# Designing a minibinder for a sea urchin fatty-acid binding domain

## The target surface

The binder covers a patch where a helical stretch of the target lies beside a loop and the start of a strand. Phenylalanine, leucine and methionine side chains give this patch a greasy character, with polar and charged groups around them. The target is a lipocalin/cytosolic fatty-acid binding domain-containing protein from Euechinoidea, and the sequence may be one domain of it. Nothing here is assayed: all structures and effects on binding come from a model.

Target sequence: MASPDFVGTYLLAKSEKFDEFMCALGVNFFLRKMGNQVTPELTIANKGDHYTFTSVSTFKTTTLEFDVGKEFETTTPDGRKVKSTVCVEDGKLVQKESTIGSAGDGKDCTYIRELEGSNKDLKVTCLLKDIECIRLYKRTSPLS

Starting minibinder, 63 residues: EFLRMVKAIVSPNPKVRREAARIFRVIFGKKDPLEVALEYPEPREFLKDPENREKFLEAMREV

Computed backbone of the complex, before any changes:
């Protein structure tokens, strides 16, 4: 059957290799220290193939909108301009992202979002080169 | 980015103030918070306002 229902609110609870992931992207020391400390709350909503991601942290709120399968452009929190496409693969949201502009070789990222366990917590796998960063969000919204 | 942290430290929301001040301490340790903030142009300009400066100092004393 189609993808699981990602609709909900999730609070970041744990990160693995996130500093290493950011460092490989060239994120400066200050931004990495901030990134390692913030615990964003992510709200996912969708209607059909149209998705809205809203991320709220101590310092800012960001919103991302996209249609599954349709390339879009955005600016990452660390300031890179990127092109992304999100597809549904094996019940997961798979986002493939590439930096726009100069040869940003080695900075193409893949983000895989999947639901885990009976509580439908959110696991985000961030891939860059040979780095596998895991960010685990606990669901804070009711299941339905 | 650093200005966002300083503005969060003077936020009217006490949860935001405490978290921002905590993160400031993680980044800068026991350094004098005013001296650190004044090294940057944007926070310097923001803290020219005595009300902002006082709120900043008050929040940083609590962490």
């Amino acid at each position: 059957m189609a993808s699981p229902d990602f609709v909900g609110t999730y609070l970041l609870a744990k990160s693995e290799k996130f500093d290493e992931f950011m460092c490989a992207l060239g994120v400066n020391f200050f931004l990495r220290k901030m990134g390692n400390q913030v615990t964003p709350e992510l709200t996912i909503a969708n209607k059909g193939d149209h998705y809205t991601f809203t991320s709220v942290s101590t310092f800012k709120t960001t919103t991302l909108e996209f249609d599954v399968g349709k390339e879009f452009e955005t600016t990452t929190p660390d300031g890179r301009k990127v092109k992304s496409t999100v597809c549904v693969e094996d019940g997961k949201l798979v986002q493939k992202e590439s930096t726009i502009g100069s040869a940003g070789d080695g900075k193409d990222c893949t983000y895989i979002r999947e639901l885990e366990g009976s509580n439908k917590d959110l696991k985000v796998t961030c891939l860059l080169k040979d780095i596998e960063c895991i960010r685990l969000y606990k669901r804070t919204s009711p299941l339905s | 980015e650093f200005l966002r942290m300083v503005k969060a430290i003077v936020s009217p929301n006490p949860k935001v103030r405490r978290e921002a001040a905590r993160i400031f301490r993680v980044i800068f340790g026991k350094k004098d918070p005013l001296e650190v903030a004044l090294e940057y142009p944007e926070p310097r300009e923001f803290l020219k306002d005595p009300e902002n400066r006082e709120k900043f100092l008050e929040a940083m004393r609590e962490v």

In the starting complex, the binder's N-terminus and M5 lie against target F30, with M5 also reaching target M34 and F59. Binder helix 2 runs past target F30, K33, Q37, T58 and F59. Each variant carries replacements in the binder and is compared with the parent, the best design up to that point.

## Helix 2 and its neighbours

Applied to the starting binder, R4->K + A8->G + E19->A + I27->V is predicted to be detrimental to binding. In the parent, R4 sits near the like-charged target K60, while A8 meets target F59, E19 target T58, and I27 target F30 and K33. The variant cannot be placed reliably on the target. Every replacement shrinks a side chain, and glycine also tends to loosen helices, so the losses may add up.

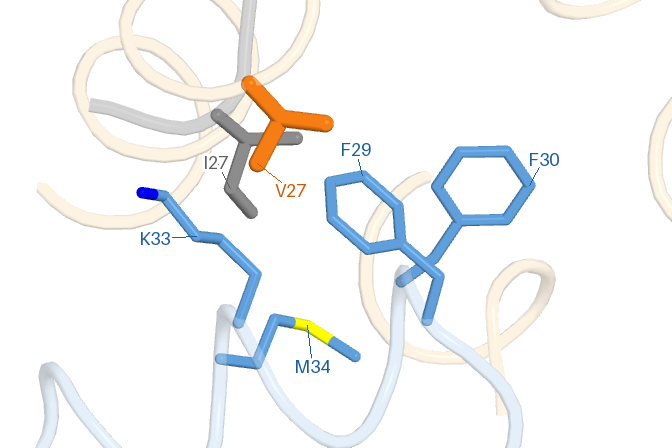
I27->V beside target F29, F30, K33 and M34, with the old side chain in gray, the new one in orange and target residues in blue. Each close-up shows one of several predicted models, with close polar atoms joined by dashes; the description keeps to bonds found in a majority of the models.

Introduced alone, I27->Y is a predicted setback. Isoleucine rests against target F30 and K33, whereas tyrosine leaves the binding geometry uncertain. A large ring with a polar tip probably fits poorly in a space suited to a compact aliphatic group.

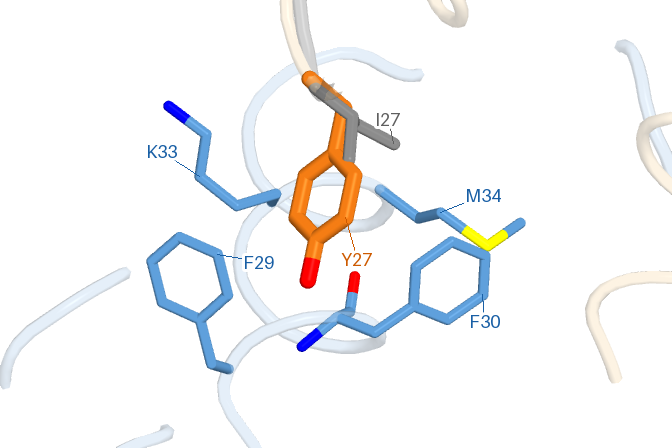
I27->Y, laid onto the parent's pose, near target F29, F30, K33 and M34.

Following V36->A, the target is expected to be bound about as well as by the parent. This helix 3 position makes no lasting contact with the target as either residue, so trimming it takes nothing from the interface. The parent is kept.

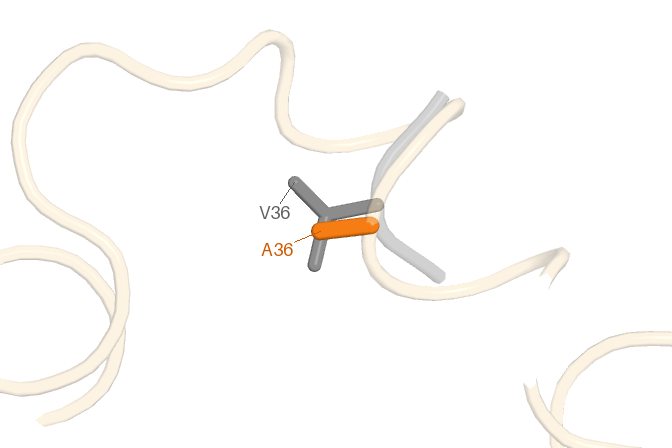
V36->A, with no target residue near enough to draw.

E1->Q + V16->A + A20->D + I27->V is predicted to harm binding. The parent's E1 lies against target F30 and L31, V16 grazes target T58, A20 grazes target T58 and F59, and I27 meets target F30 and K33. No dependable arrangement emerges for the variant. Aspartate is a plausible culprit, since burying a charge beside an aromatic ring is costly, but its effect is not isolated.

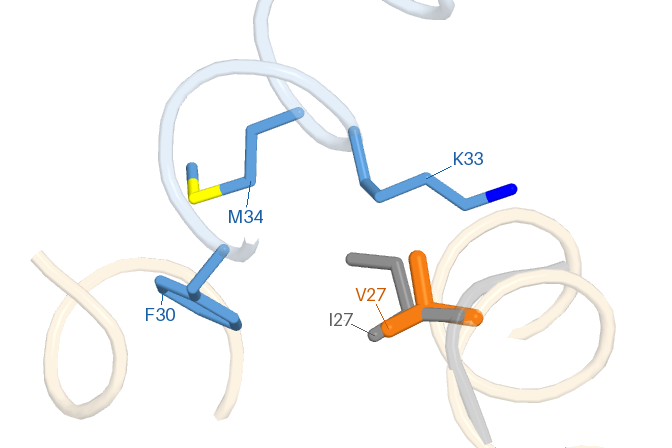
I27->V, overlaid on the parent's pose, with target F30, K33 and M34.

R22->Y is a setback in the model. The parent's arginine forms a hydrogen bond with target Q37, and with tyrosine the complex is no longer well defined. A rigid ring may be unable to follow the path that the long, flexible arginine takes to this amide.

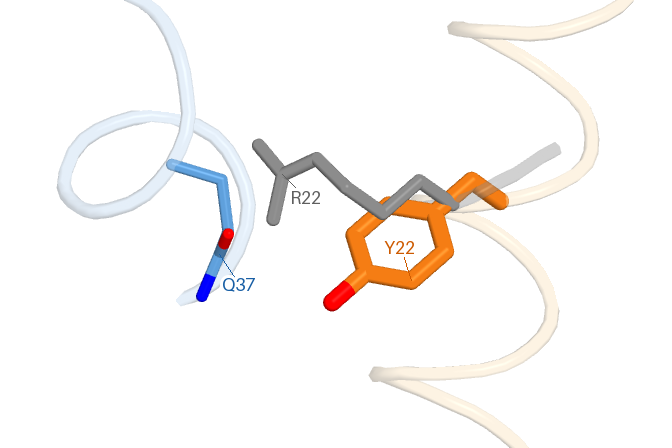
R22->Y next to target Q37.

After L57->K, predicted binding is about level with the parent's. Neither side chain at this helix 5 position engages the target, which probably explains why a change from greasy to charged matters so little. The starting design remains the parent.

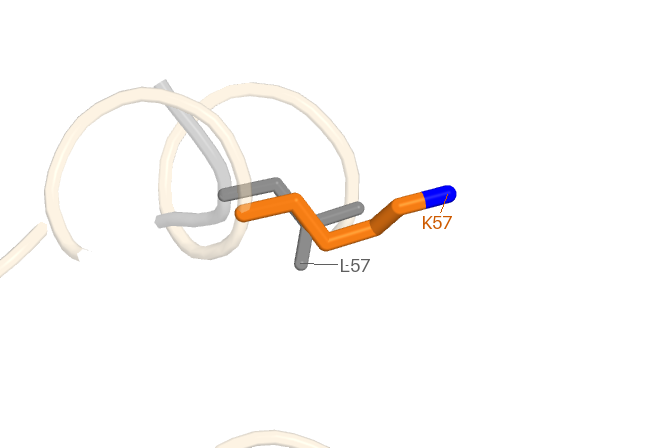
L57->K, with no target residue close enough to show.

## The N-terminus and the first two helices

Applied together, E1->D + F2->K + M5->G + I23->M is predicted to weaken binding. In the parent, E1 and F2 cover target F30, M5 spans target F30, M34 and F59, and I23 meets target Q37 and F59. The model finds no trustworthy placement for the variant. Losing the whole methionine side chain would uncover much nonpolar surface, though the other replacements may contribute.

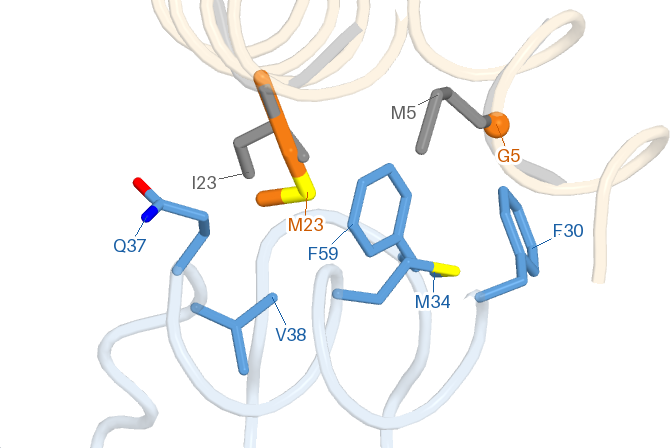
I23->M and M5->G, laid onto the parent's pose, among target F30, M34, Q37, V38 and F59.

R18->K + V36->A is a neutral change for computed binding. Neither position holds a contact before or after, and lysine preserves the positive charge at position 18. Binder E1 slips off target F30 at no evident cost. The parent stays.

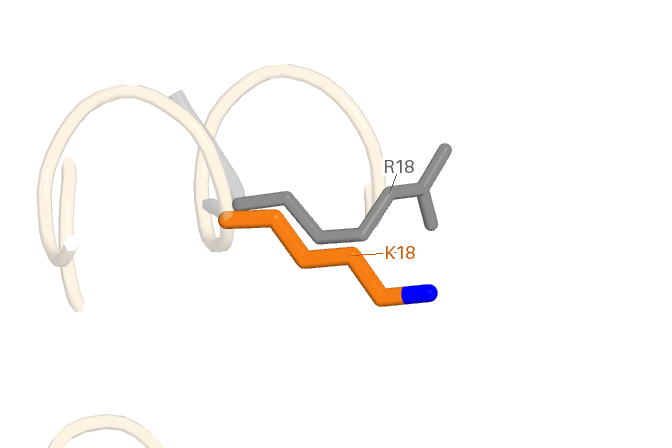
R18->K, with no target residue within drawing range.

Following E1->D + F2->T + R4->V + R22->L, the target is expected to be bound less well. Valine removes the positive charge beside target K60, which should help in principle. However, the variant also alters both N-terminal residues lying on target F30 and gives up the arginine that bonds to target Q37. Its position on the target is unresolved, and any benefit at position 4 cannot be separated from these changes.

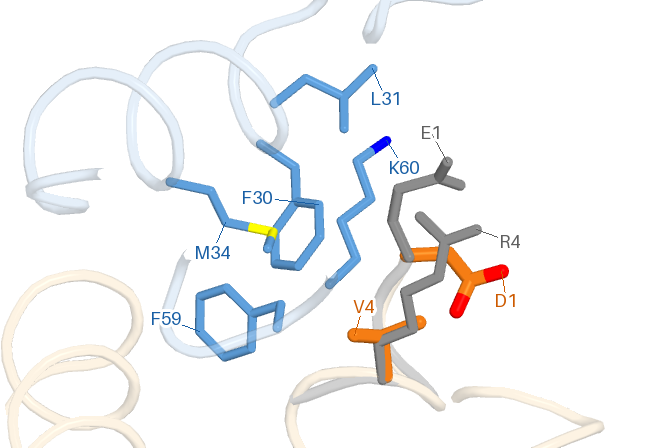
E1->D and R4->V, overlaid on the parent's pose, near target F30, L31, M34, F59 and K60.

Applied by itself, I27->V is predicted to be neutral, and it is not carried forward. Valine keeps the contacts with target F30 and K33 and adds target M34, while binder E1, F2 and M5 lose touch with target F30. Position 27 therefore appears to accept a smaller branched side chain. This replacement alone does not account for the earlier setbacks that included it.

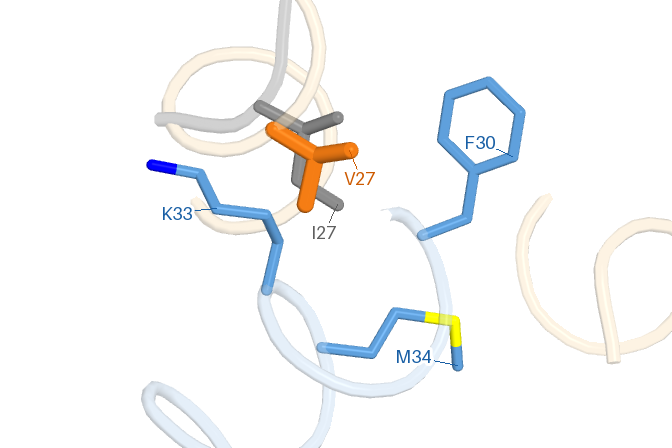
I27->V against target F30, K33 and M34.

F2->V + R22->M + I27->K + F28->Y is a predicted setback. The parent's F2, I27 and F28 all touch target F30, and R22 bonds to target Q37. The variant has no convincing bound geometry. It makes the surroundings of target F30 more polar and brings a lysine toward target K33, either of which could be unfavorable.

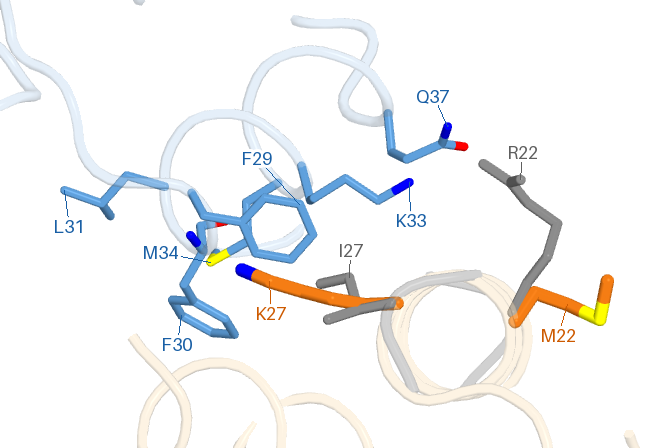
R22->M and I27->K, laid onto the parent's pose, with target F29, F30, L31, K33, M34 and Q37.

## Helix 2 and the later helices

Following A20->V + V36->A + E42->I + L57->K, the target is predicted to be bound better, and this variant becomes the parent. Where alanine only brushed target T58 and F59, V20 sits firmly against target F59. In helix 4, E42 had no stable partner, but I42 meets target N28 and L31. Positions 36 and 57 still make no contact.

The binder also shifts. Its E1 leaves target F30 and L31, its F2 trades target F30 for target V27 and L31, and its M5 gains target V38. Since V36->A and L57->K are each neutral alone, the added nonpolar surface at positions 20 and 42 is the likelier explanation, although neither is tested separately here.

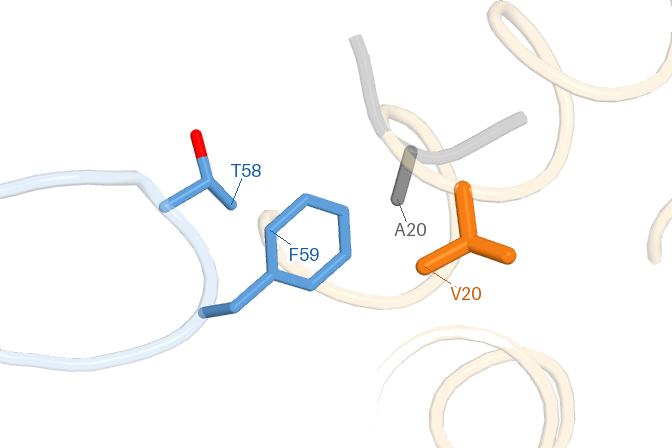
A20->V beside target T58 and F59.

Applied to this new parent, I23->V is predicted to be strongly detrimental. I23 lies among target M34, Q37 and F59, and with valine the model cannot settle on a complex. The missing methylene probably leaves a gap at the centre of the interface. The same small replacement is tolerated at position 27, so its cost depends on the site.

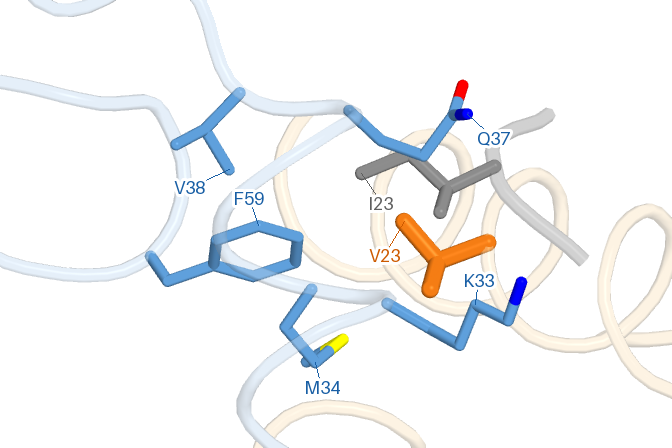
I23->V among target K33, M34, Q37, V38 and F59.

Introduced together, F2->H + V26->N is a predicted improvement, and both replacements are carried forward. V26 only skims target Q37, whereas N26 forms a hydrogen bond with it, pairing amide with amide. H2 keeps target L31 but gives up the phenylalanine's contacts with target M22 and V27. Elsewhere, binder M5 exchanges target V38 for L31, and binder V16 leaves target T58. The new hydrogen bond is an appealing explanation, but the gain belongs to the pair.

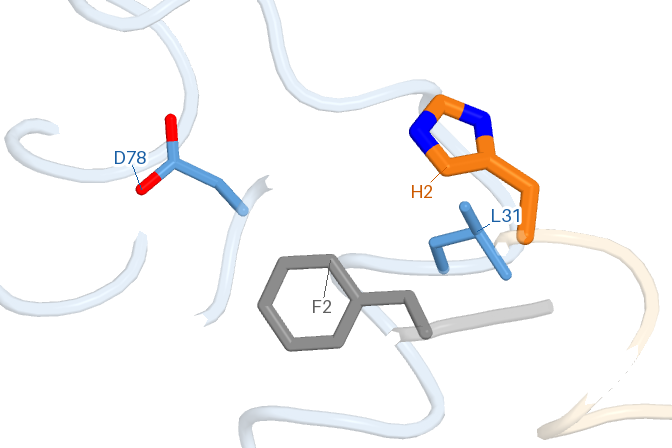
F2->H near target L31 and D78, with the old binder laid onto the new pose.

## The loops and the edge of the interface

After K31->R, the target is expected to be bound better, and the variant becomes the parent. This binder loop position has no persistent target contact with either side chain, and its charge is unchanged. The only contact change is that binder H2 leaves target L31, so the contacts do not explain the gain.

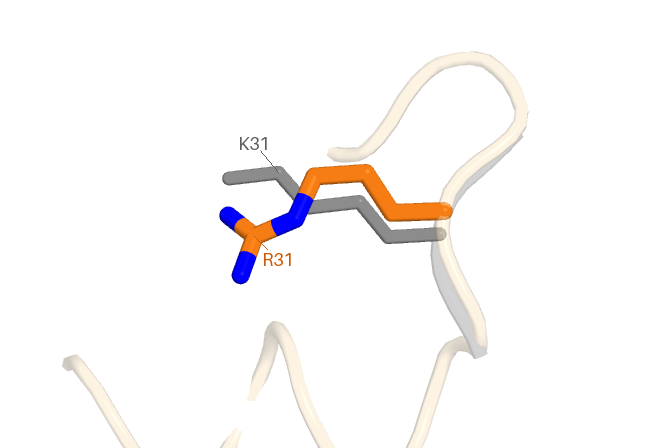
K31->R, with no target residue near enough to appear.

I42->T is predicted to be highly detrimental to binding. Isoleucine lies against target N28 and L31, while threonine leaves the binder without a well-supported placement. Threonine keeps the branch but is shorter and carries a hydroxyl. Earlier designs manage with glutamate here, so the dependence on a nonpolar contact seems to have arrived with the shifted pose.

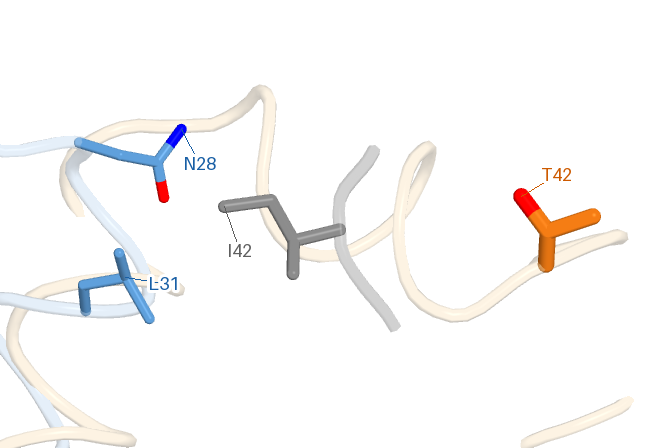
I42->T, overlaid on the parent's pose, beside target N28 and L31.

M5->Q + R22->K + Y40->R + I42->L is a large setback in the model. In the parent, M5 contacts target L31, M34 and F59, Y40 covers target F29 and F30, and I42 meets target N28 and L31. R22 now only grazes target Q37. The variant's bound arrangement is uncertain. Polar and charged groups facing greasy surfaces at positions 5 and 40 are likely liabilities, but the two conservative replacements cannot be cleared.

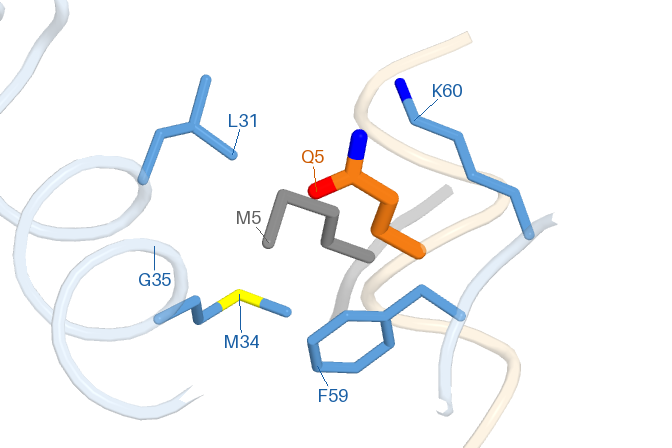
M5->Q near target L31, M34, G35, F59 and K60.

Following E1->D, the target is predicted to be bound better, and the replacement is kept. Neither acidic residue makes a lasting target contact in this pose, so the interface offers no explanation. The same replacement appears in two earlier setbacks, a reminder that a combination says little about each of its members.

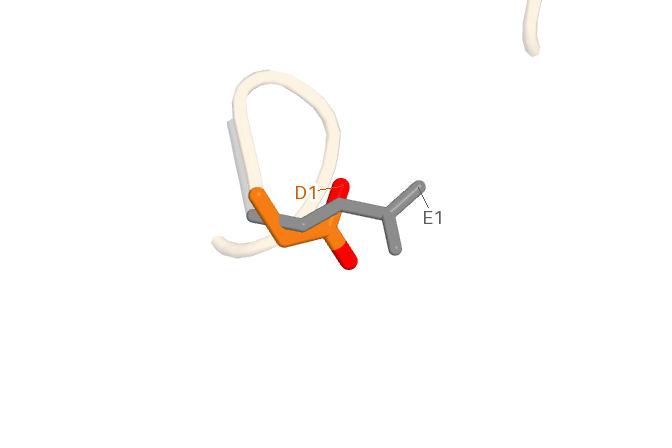
E1->D, with no target residue close enough to be drawn.

## What this surface asks of a binder

The best design carries E1->D + F2->H + A20->V + V26->N + K31->R + V36->A + E42->I + L57->K. It is predicted to bind far better than the starting design, with a confidently modelled interface.

Final sequence: DHLRMVKAIVSPNPKVRREVARIFRNIFGKRDPLEAALEYPIPREFLKDPENREKFKEAMREV

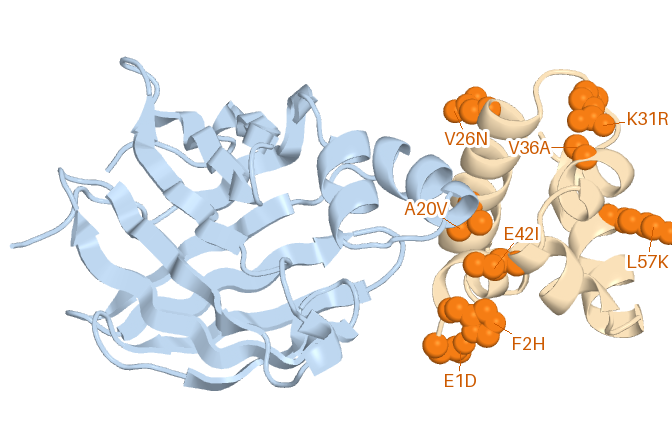
The final complex, with the target in pale blue, the binder in pale orange and side chains that differ from the start as orange spheres.

The predictions favor broad nonpolar coverage of target F30, L31, M34 and F59. Binder M5 and I23 bridge target M34 and F59, with A8 and V20 also against F59. Binder V6, F24, I27, F28, Y40 and P43 surround target F30, and binder I42 extends the interface to target N28 and L31. The clearest preferences are isoleucine over valine at position 23, isoleucine over threonine at position 42, and a compact aliphatic residue at position 27.

At the polar rim, the favored design supplies hydrogen bonds, from binder N26 and the I23 backbone to target Q37, and from binder E19 to target T58. Binder R4 remains beside the like-charged target K60, and whether removing that charge would help is unresolved.

The predictions argue against shortening I23, making position 42 small and polar, or placing tyrosine at position 22 or 27. More tentatively, because the evidence comes from combinations, they discourage glycine in helix 1 and polar or charged side chains at positions 5, 20, 27 and 40, which face the target's greasy centre.